Q: What surface does this antibody Fv cover on its target, the 60S ribosomal protein L38 from lamiids?

Target: MPMQIHEIKYFLLTARRKDARSVKIKRSKDVVKFKVRCSNYLYMLCVFDMEKADKLKQLLPPGLSVQDL

Starting Fv: VH: QVQLVESGPALVKPTQTLTLTCSFSGFSLSTTTFAASWIRQPPGKALEWLALINFNDGKFYSSSLKTRLTISKDTSKSQVVLTMTNMDPVDTATYYCARDLPDSDSDSIPYGLWGRGTLVTVSS VL: QPVLTQPPSASGTPGQRVTISCSGSSSSLASYYISWYQQVPGTAPKLLIYGNNKRPSGVPDRFSGSKSATSASLAISGLQSEDEADYYCAASTLANIIGAVFGGGTKLTVL

Here is the predicted structure of the unmutated complex.
């Protein structure tokens, strides 16, 4: 079960962990969900502003596998 | 009501390892999303960021000091710990812990809360 | 990361308005959020301004911040004797969120 993070800064710090492997982005009508996989843990951020979600995708660490579903 | 207090030795000899502890009161490290940093200030000089630990144990270090620093936390003791190896007189400074505060409109308030600081003198 | 340059000192008399600058020198500040810290000698820094121009709770509205593409300013209106302190700017961005860069500090003297 994913642990929810509520602030973009703490999600980006999580995505920059040494054990972060991939991010999956799932877009829905009113929300974009970002899920970062770290070792045995999954962390999720919900973004309700589509422009912020697009900016956040651009800020993800280079070299991280990103799957935009 | 939320407080951070630094503790550690006031005097350290060159080459020794410094261990500093930041004790938190007024909130739970186990249930709160946060980031905590160590920042130092040599006497009469500017502030210098050293390290950050994220609530989920993400650890980050100043690039120039990376090989000398280790940051960790103990949620049961409400503590964040910094270890700095191979101390030198140039490392004489007041060492602060600080944390970001959450703000939904601005994604967090940088260094919104500071400890009182602890002076570490590195001398023979 | 930018190198933040502040004047080493500033002064004013009670009741006056003083501004303290923070320049990115060879770097643009357009993508950075600027924060300002007050440090009374012998005490820890205290946050005055974050997000370029926002005041946290408990900071009087006589403190204000602004930013352009190349510089930021802290303004103190209605100067009081207790405003005598060191003032530091800091820059951070979501693209480089790990640690802030601090300016060299400005010593404000209230005459």
């Amino acid at each position: 079960m994913p642990m929810q993070i509520h602030e973009i800064k703490y999600f980006l710090l999580t995505a920059r962990r040494k054990d972060a492997r991939s991010v999956k982005i799932k877009r829905s009508k009113d929300v974009v969900k970002f899920k970062v996989r770290c070792s045995n843990y999954l962390y999720m951020l919900c973004v309700f502003d589509m422009e912020k979600a697009d900016k956040l995708k651009q800020l993800l660490p280079p070299g991280l596998s990103v799957q935009d579903l | 009501q939320v407080q951070l207090v630094e503790s550690g030795p006031a005097l350290v000899k060159p080459t020794q390892t410094l261990t500093l502890t930041c004790s938190f009161s007024g909130f739970s490290l186990s249930t709160t999303t946060f980031a905590a940093s160590w920042i130092r200030q040599p006497p009469g000089k500017a502030l210098e960021w050293l390290a950050l630990i994220n609530f989920n144990d993400g650890k980050f270090y100043s690039s120039s000091l990376k090989t000398r620093l280790t940051i960790s936390k103990d949620t049961s003791k409400s503590q964040v710990v910094l270890t700095m190896t191979n101390m030198d007189p140039v490392d004489t400074a007041t060492y602060y812990c600080a944390r970001d505060l959450p703000d939904s409109d601005s994604d967090s308030i940088p260094y919104g809360l500071w400890g009182r600081g602890t002076l570490v003198t590195v001398s023979s | 990361q930018p190198v933040l340059t502040q004047p080493p000192s500033a002064s004013g008399t009670p009741g006056q308005r003083v501004t303290i600058s923070c320049s990115g020198s060879s770097s643009s500040l357009a993508s950075y959020y600027i924060s300002w810290y007050q440090q009374v000698p012998g005490t820890a820094p205290k946050l005055l301004i974050y997000g370029n121009n926002k005041r946290p709770s408990g900071v009087p509205d006589r403190f204000s911040g602004s930013k352009s593409a190349t510089s930021a300013s802290l303004a103190i209106s209605g100067l009081q004797s207790e405003d005598e302190a060191d003032y530091y700017c800091a820059a951070s961005t979501l693209a480089n969120i790990i640690g802030a860069v601090f300016g060299g500090g400005t010593k404000l003297t209230v005459l």

A: Mainly a helical stretch presenting Lys9, Tyr10, Leu12, Leu13, Thr14 and Arg16, along with the neighboring loops, Tyr43 and Leu59. All structures and binding outcomes here are model predictions, not assay measurements. Target residues have no prefix, while H: and L: mark the binder's heavy and light chains, each numbered sequentially.

Q: What does H:p.Thr33Ser + H:p.Pro102Ser + L:p.Ala95Arg do?

A: It is predicted to boost binding and becomes the working design. In CDR-H3, H:Ser102 hydrogen-bonds to Glu7, which proline only grazed. In CDR-L3, L:Arg95 keeps the backbone hydrogen bond to Arg16 and also reaches Leu59. H:Ser33 rests against Tyr10 as threonine did. The added hydroxyl and longer side chain plausibly help, though neither is tested alone.

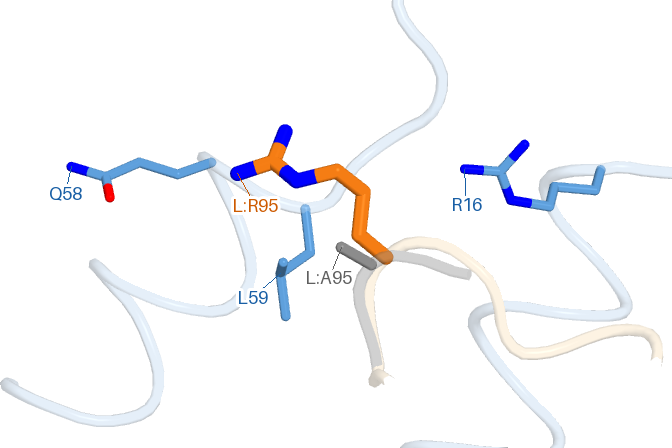
L:p.Ala95Arg near Arg16, Gln58 and Leu59, with the old side chain gray, the new one orange and target residues blue. These views use one predicted model apiece and draw its polar contacts as dashes; the text counts only contacts that most of the models share.

Q: How about H:p.Ala35Leu + H:p.Asp105Asn + L:p.Ile98His?

A: This variant is computed to be strongly unfavorable. In the working design, H:Ala35 of CDR-H1 meets Tyr10, L:Ile98 brushes Leu13 and Arg16, and H:Asp105 has no lasting contact. The variant cannot be placed reliably on the target, so contacts cannot identify the cause.

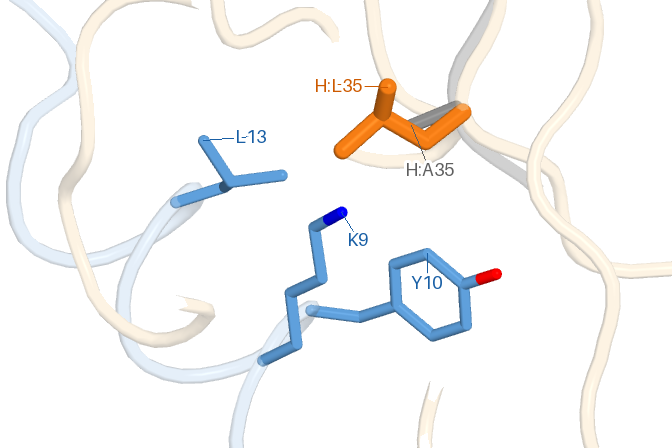
H:p.Ala35Leu near Lys9, Tyr10 and Leu13, with the variant overlaid on the earlier pose.

Q: And H:p.Asn54Leu + H:p.Asn56Asp + H:p.Ser102Pro + L:p.Arg95Ala?

A: The combination is predicted to diminish binding. The pose moves, and in CDR-H2 both asparagines' hydrogen bonds to Thr14 disappear. H:Leu54 lies against Tyr10 and Leu13, and H:Asp56 forms a salt bridge with Arg17. These gains apparently fail to offset the losses, which include the Glu7 hydrogen bond and close contact with Leu59 at L:95.

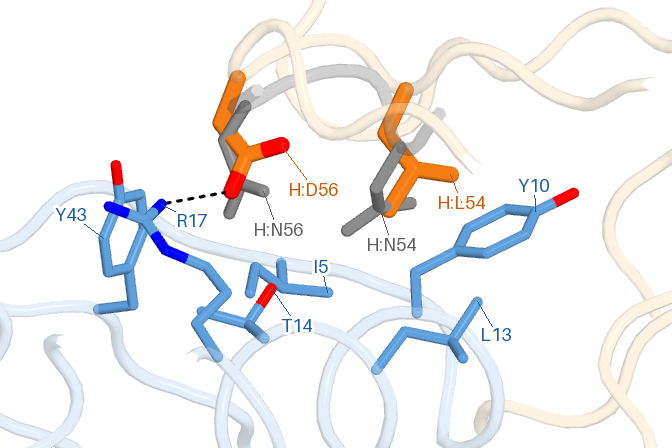
H:p.Asn56Asp and H:p.Asn54Leu near Tyr10, Leu13, Thr14 and Arg17.

Q: What happens with H:p.Phe34Leu + H:p.Phe55Ser + H:p.Asn56Ala + L:p.Leu94Val?

A: Predicted binding diminishes sharply, and no trustworthy pose emerges. H:Phe55 had covered Ile5 and Tyr10, H:Asn56 had bonded to Thr14 and Arg17, and L:Leu94 had met Leu59, while H:Phe34 only skimmed Tyr10. Shrinking them all together probably removes too much of the interface.

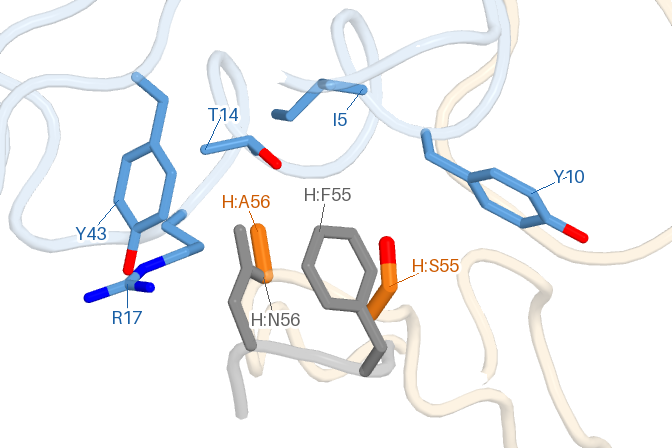
H:p.Asn56Ala and H:p.Phe55Ser near Ile5, Tyr10, Thr14 and Arg17, overlaid on the earlier pose.

Q: What about H:p.Ala35Leu + H:p.Asn54Leu?

A: The pair is computed to be strongly favorable and is carried into the working design. H:Leu35 contacts Lys9 as well as Tyr10. H:Leu54 keeps Leu13 and trades the Thr14 hydrogen bond for contact with Tyr10. The leucines probably shelter the tyrosine ring from water together. Each appeared earlier in a losing variant, so the accompanying changes matter.

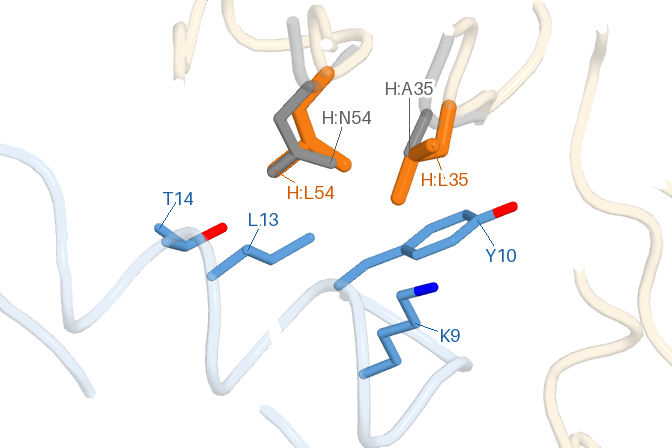
H:p.Asn54Leu and H:p.Ala35Leu near Lys9, Tyr10, Leu13 and Thr14.

Q: How does H:p.Leu35Gly + L:p.Arg95Asn fare?

A: It is predicted to diminish binding greatly. H:Gly35 makes a backbone hydrogen bond to Tyr10 but has no side chain to cover it or Lys9. L:Asn95 only grazes Leu59, and H:Phe55 also leaves Tyr10. The new bond seems a poor exchange for the lost nonpolar contact.

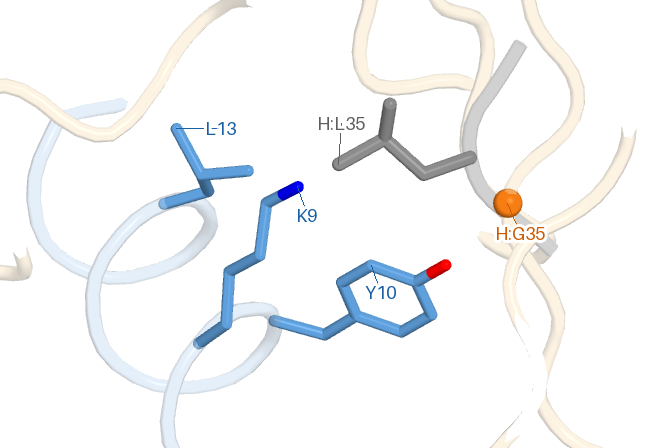
H:p.Leu35Gly near Lys9, Tyr10 and Leu13.

Q: And H:p.Phe60Leu + H:p.Ser102Pro + L:p.Leu94Phe + L:p.Arg95Gly?

A: These changes are computed to be very unfavorable. L:Phe94 spreads across Ile8, Lys52, Lys55 and Leu59, but gives up the leucine's contact with Leu12. H:Leu60 keeps Leu13 without Arg16, H:Pro102 loses Glu7, and L:Gly95 scarcely reaches Leu59. Broader contact at one position does not appear to repay these losses.

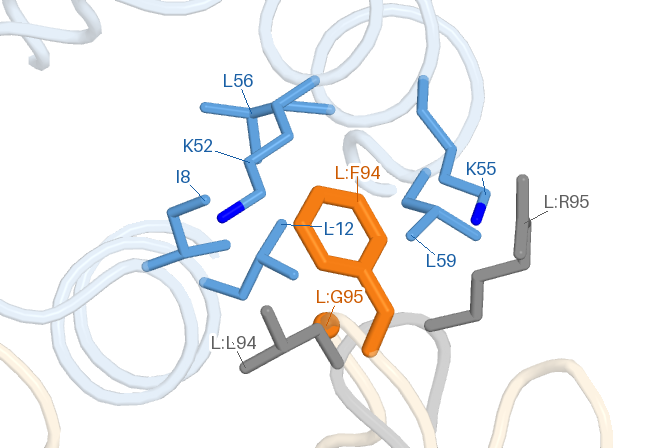
L:p.Leu94Phe and L:p.Arg95Gly near Ile8, Leu12, Lys52, Lys55 and Leu59, with the old binder overlaid on the new pose.

Q: What comes of H:p.Phe60Leu + H:p.Asp100Glu + H:p.Asp105Ser?

A: Binding is predicted to diminish substantially. H:Glu100 preserves the salt bridge to Lys9 and adds a hydrogen bond to Tyr10, but H:Phe55 loses Tyr10 and H:Leu35 loses Lys9. The longer acid may disturb its neighbors. H:Leu60 again misses Arg16, offering another explanation, while H:105 stays off the target.

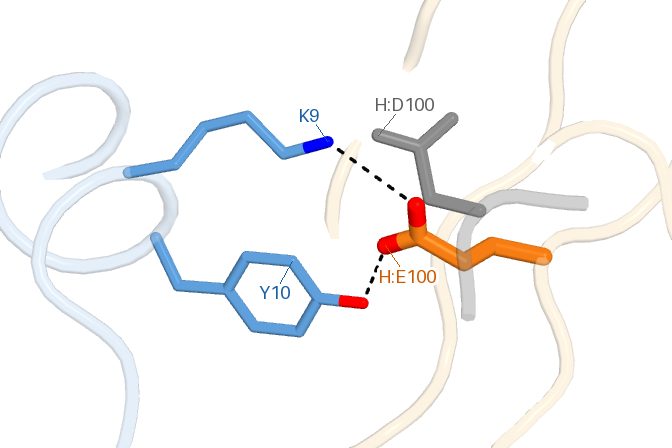
H:p.Asp100Glu near Lys9 and Tyr10.

Q: What about H:p.Leu35Thr + H:p.Phe55Val + L:p.Tyr33Phe + L:p.Ile98Tyr?

A: This set is computed to be unfavorable. H:Thr35 only brushes Tyr10 and Leu13, and H:Val55 keeps Tyr10 but loses Met3 and Ile5. Both short, branched side chains seem to lack the reach. L:Tyr98 gains contact with Leu13 and Arg16, while L:33 remains away from the target.

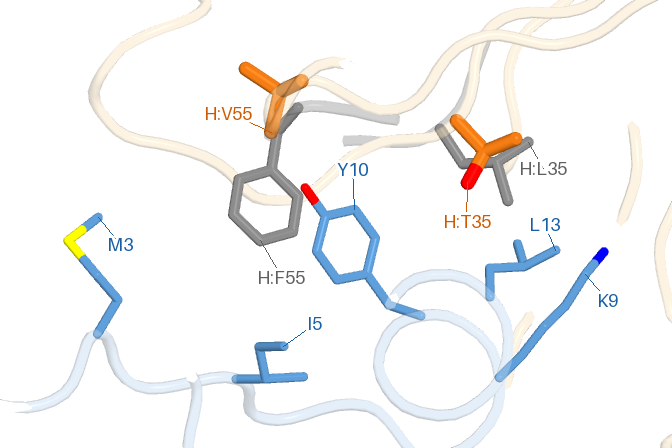
H:p.Phe55Val and H:p.Leu35Thr near Met3, Ile5, Lys9, Tyr10 and Leu13.

Q: How does H:p.Leu54Phe + H:p.Ser102Ala + L:p.Arg95Gly compare?

A: It is predicted to diminish binding markedly. H:Phe54 sits against Leu13 and Thr14, leaving Tyr10, perhaps because its ring fits poorly where leucine sat. H:Ala102 has no hydroxyl to offer Glu7. L:Gly95 makes a backbone hydrogen bond to Arg16 but loses Leu59.

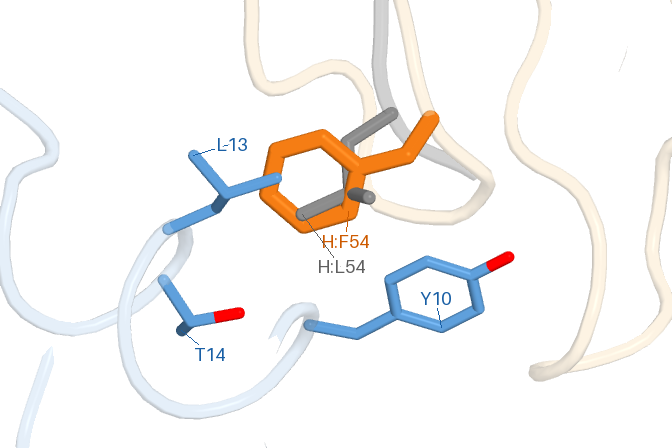
H:p.Leu54Phe near Tyr10, Leu13 and Thr14.

Q: And H:p.Leu54Asp + H:p.Ser106Pro + H:p.Ser108Ala?

A: The result is computed to be unfavorable. H:Asp54 loses Tyr10 and merely skims Leu13 and Thr14, and a charge probably suits this nonpolar patch poorly. H:Leu35 loses Lys9 and Tyr10 too, and H:Ala108 loosens from Lys9. H:Pro106, where serine made only light contact, meets Ile8 and forms a backbone-to-backbone hydrogen bond with Lys9, apparently without compensating.

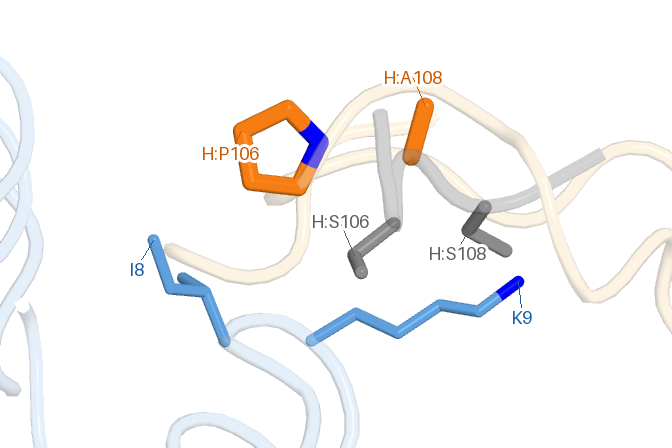
H:p.Ser106Pro and H:p.Ser108Ala near Ile8 and Lys9, with the old binder overlaid on the new pose.

Q: What does H:p.Leu35Ile + H:p.Phe55Leu + H:p.Asn56Met do?

A: Predicted binding diminishes steeply. H:Ile35 keeps Lys9 and Tyr10 and adds Leu13. H:Leu55 exchanges the ring's coverage of Met3, Ile5 and Tyr10 for a backbone hydrogen bond to Tyr10. H:Met56 contacts Met3, Tyr10 and Tyr43 but drops the bonds to Thr14 and Arg17. This rearrangement of CDR-H2 is a plausible cause.

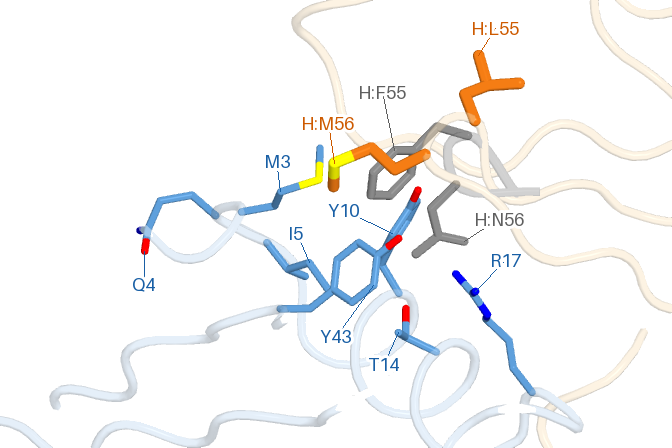
H:p.Asn56Met and H:p.Phe55Leu near Met3, Ile5, Tyr10, Thr14, Arg17 and Tyr43.

Q: How about H:p.Gly58Pro + H:p.Phe60Tyr + L:p.Leu94Phe + L:p.Ile97Arg?

A: The variant is computed to be highly unfavorable. L:Arg97 abandons Leu12 and Leu13 and brings a positive charge close to Arg16, where repulsion is likely. H:Tyr60 loses Arg16, and L:Phe94 swaps Leu59 for Lys9. H:Pro58 settles more closely against Arg17 than glycine did, which seems too little in return.

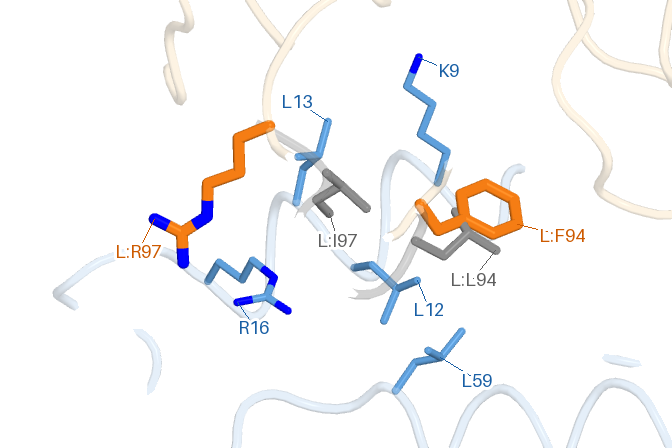
L:p.Leu94Phe and L:p.Ile97Arg near Lys9, Leu12, Leu13, Arg16 and Leu59.

Q: What follows from H:p.Leu35Phe + H:p.Asp107Asn?

A: The pair is predicted to diminish binding. H:Phe35 keeps Lys9 and Tyr10 and adds Leu13, but H:Leu52, H:Phe55 and H:Ser108 lose their contacts with Leu13, Tyr10 and Lys9, respectively. The ring may crowd the site. H:Asn107 also gives up an acid that lightly contacted Lys52, so the cause remains uncertain.

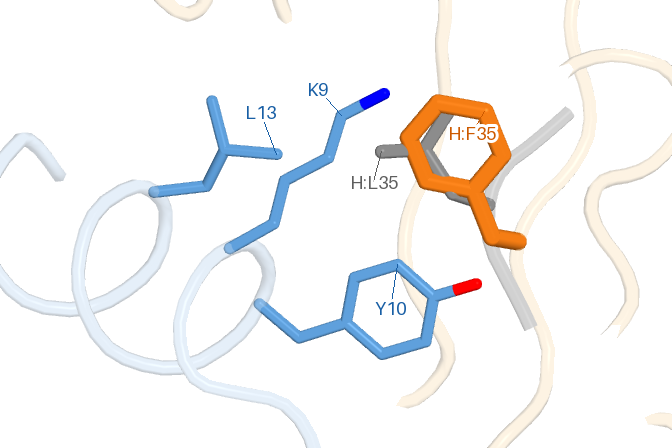
H:p.Leu35Phe near Lys9, Tyr10 and Leu13.

Q: And H:p.Ser33Thr + H:p.Leu35Ala + L:p.Arg95Ala?

A: Restoring these starting residues is computed to be strongly unfavorable. H:Ala35 keeps Tyr10 but loses Lys9, H:Thr33 only grazes Tyr10, and L:Ala95 draws back from Leu59. H:Leu54 is still present, suggesting that it needs support from at least one of the replaced residues.

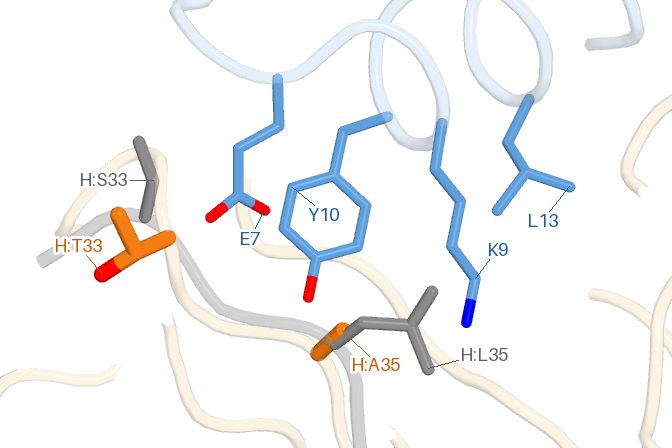
H:p.Leu35Ala and H:p.Ser33Thr near Glu7, Lys9, Tyr10 and Leu13.

Q: What about H:p.Thr31Ser + H:p.Asp105Asn + L:p.Ser31Asp + L:p.Asn96Thr?

A: These changes are predicted to boost binding, and all join the working design. None of the old residues contacted the target steadily, and among the new ones only L:Thr96 brushes it, at Arg16. Elsewhere, H:Thr32 gains Met3, H:Asn56 settles against Arg17, and H:Phe55 exchanges Tyr10 for Tyr43, while H:Leu35 loses Lys9 and H:Leu52 loses Leu13. The contacts do not clearly explain the gain.

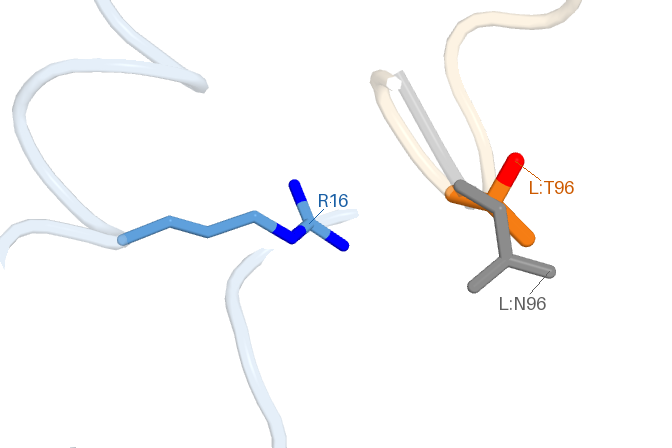
L:p.Asn96Thr near Arg16.

Q: Which design comes out best overall?

A: That last variant, which has a confidently modelled interface and is predicted to bind far better than the start. It carries H:p.Thr31Ser + H:p.Thr33Ser + H:p.Ala35Leu + H:p.Asn54Leu + H:p.Pro102Ser + H:p.Asp105Asn + L:p.Ser31Asp + L:p.Ala95Arg + L:p.Asn96Thr.

Final Fv: VH: QVQLVESGPALVKPTQTLTLTCSFSGFSLSSTSFLASWIRQPPGKALEWLALILFNDGKFYSSSLKTRLTISKDTSKSQVVLTMTNMDPVDTATYYCARDLSDSNSDSIPYGLWGRGTLVTVSS VL: QPVLTQPPSASGTPGQRVTISCSGSSSSLADYYISWYQQVPGTAPKLLIYGNNKRPSGVPDRFSGSKSATSASLAISGLQSEDEADYYCAASTLRTIIGAVFGGGTKLTVL

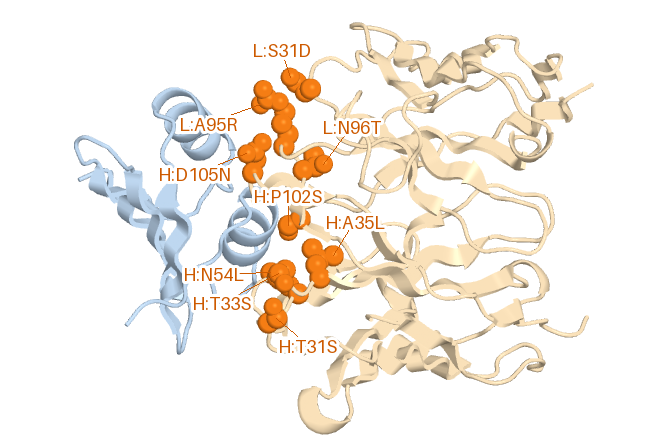
The whole final complex, with the target pale blue, the binder pale orange and side chains that differ from the start as orange spheres.

Q: What does this target want from a binder?

A: The predictions favor well-fitted nonpolar side chains over the helix, although no change was tested alone. Leucines at H:35 and H:54 cover Tyr10, with the latter also meeting Leu13. H:Phe55 spans Met3, Ile5 and Tyr43, and H:Phe60 spans Leu13 and Arg16. L:Leu94 and L:Ile97 supply aliphatic contact around Leu12, while the long L:Arg95 reaches Leu59.

Around that core, they favor specific polar partners: H:Asp100 for the charge of Lys9, the H:Ser102 hydroxyl for Glu7, and H:Asn56 for Thr14 and Arg17.

They argue against shrinking H:35, H:55 or L:95, putting aromatic rings at H:35, H:54 or L:94, and placing an acid at H:54 or a positive charge at L:97 beside Arg16. New contacts often come at the expense of existing ones, so the predictions favor preserving this arrangement over simply adding bulk or hydrogen bonds.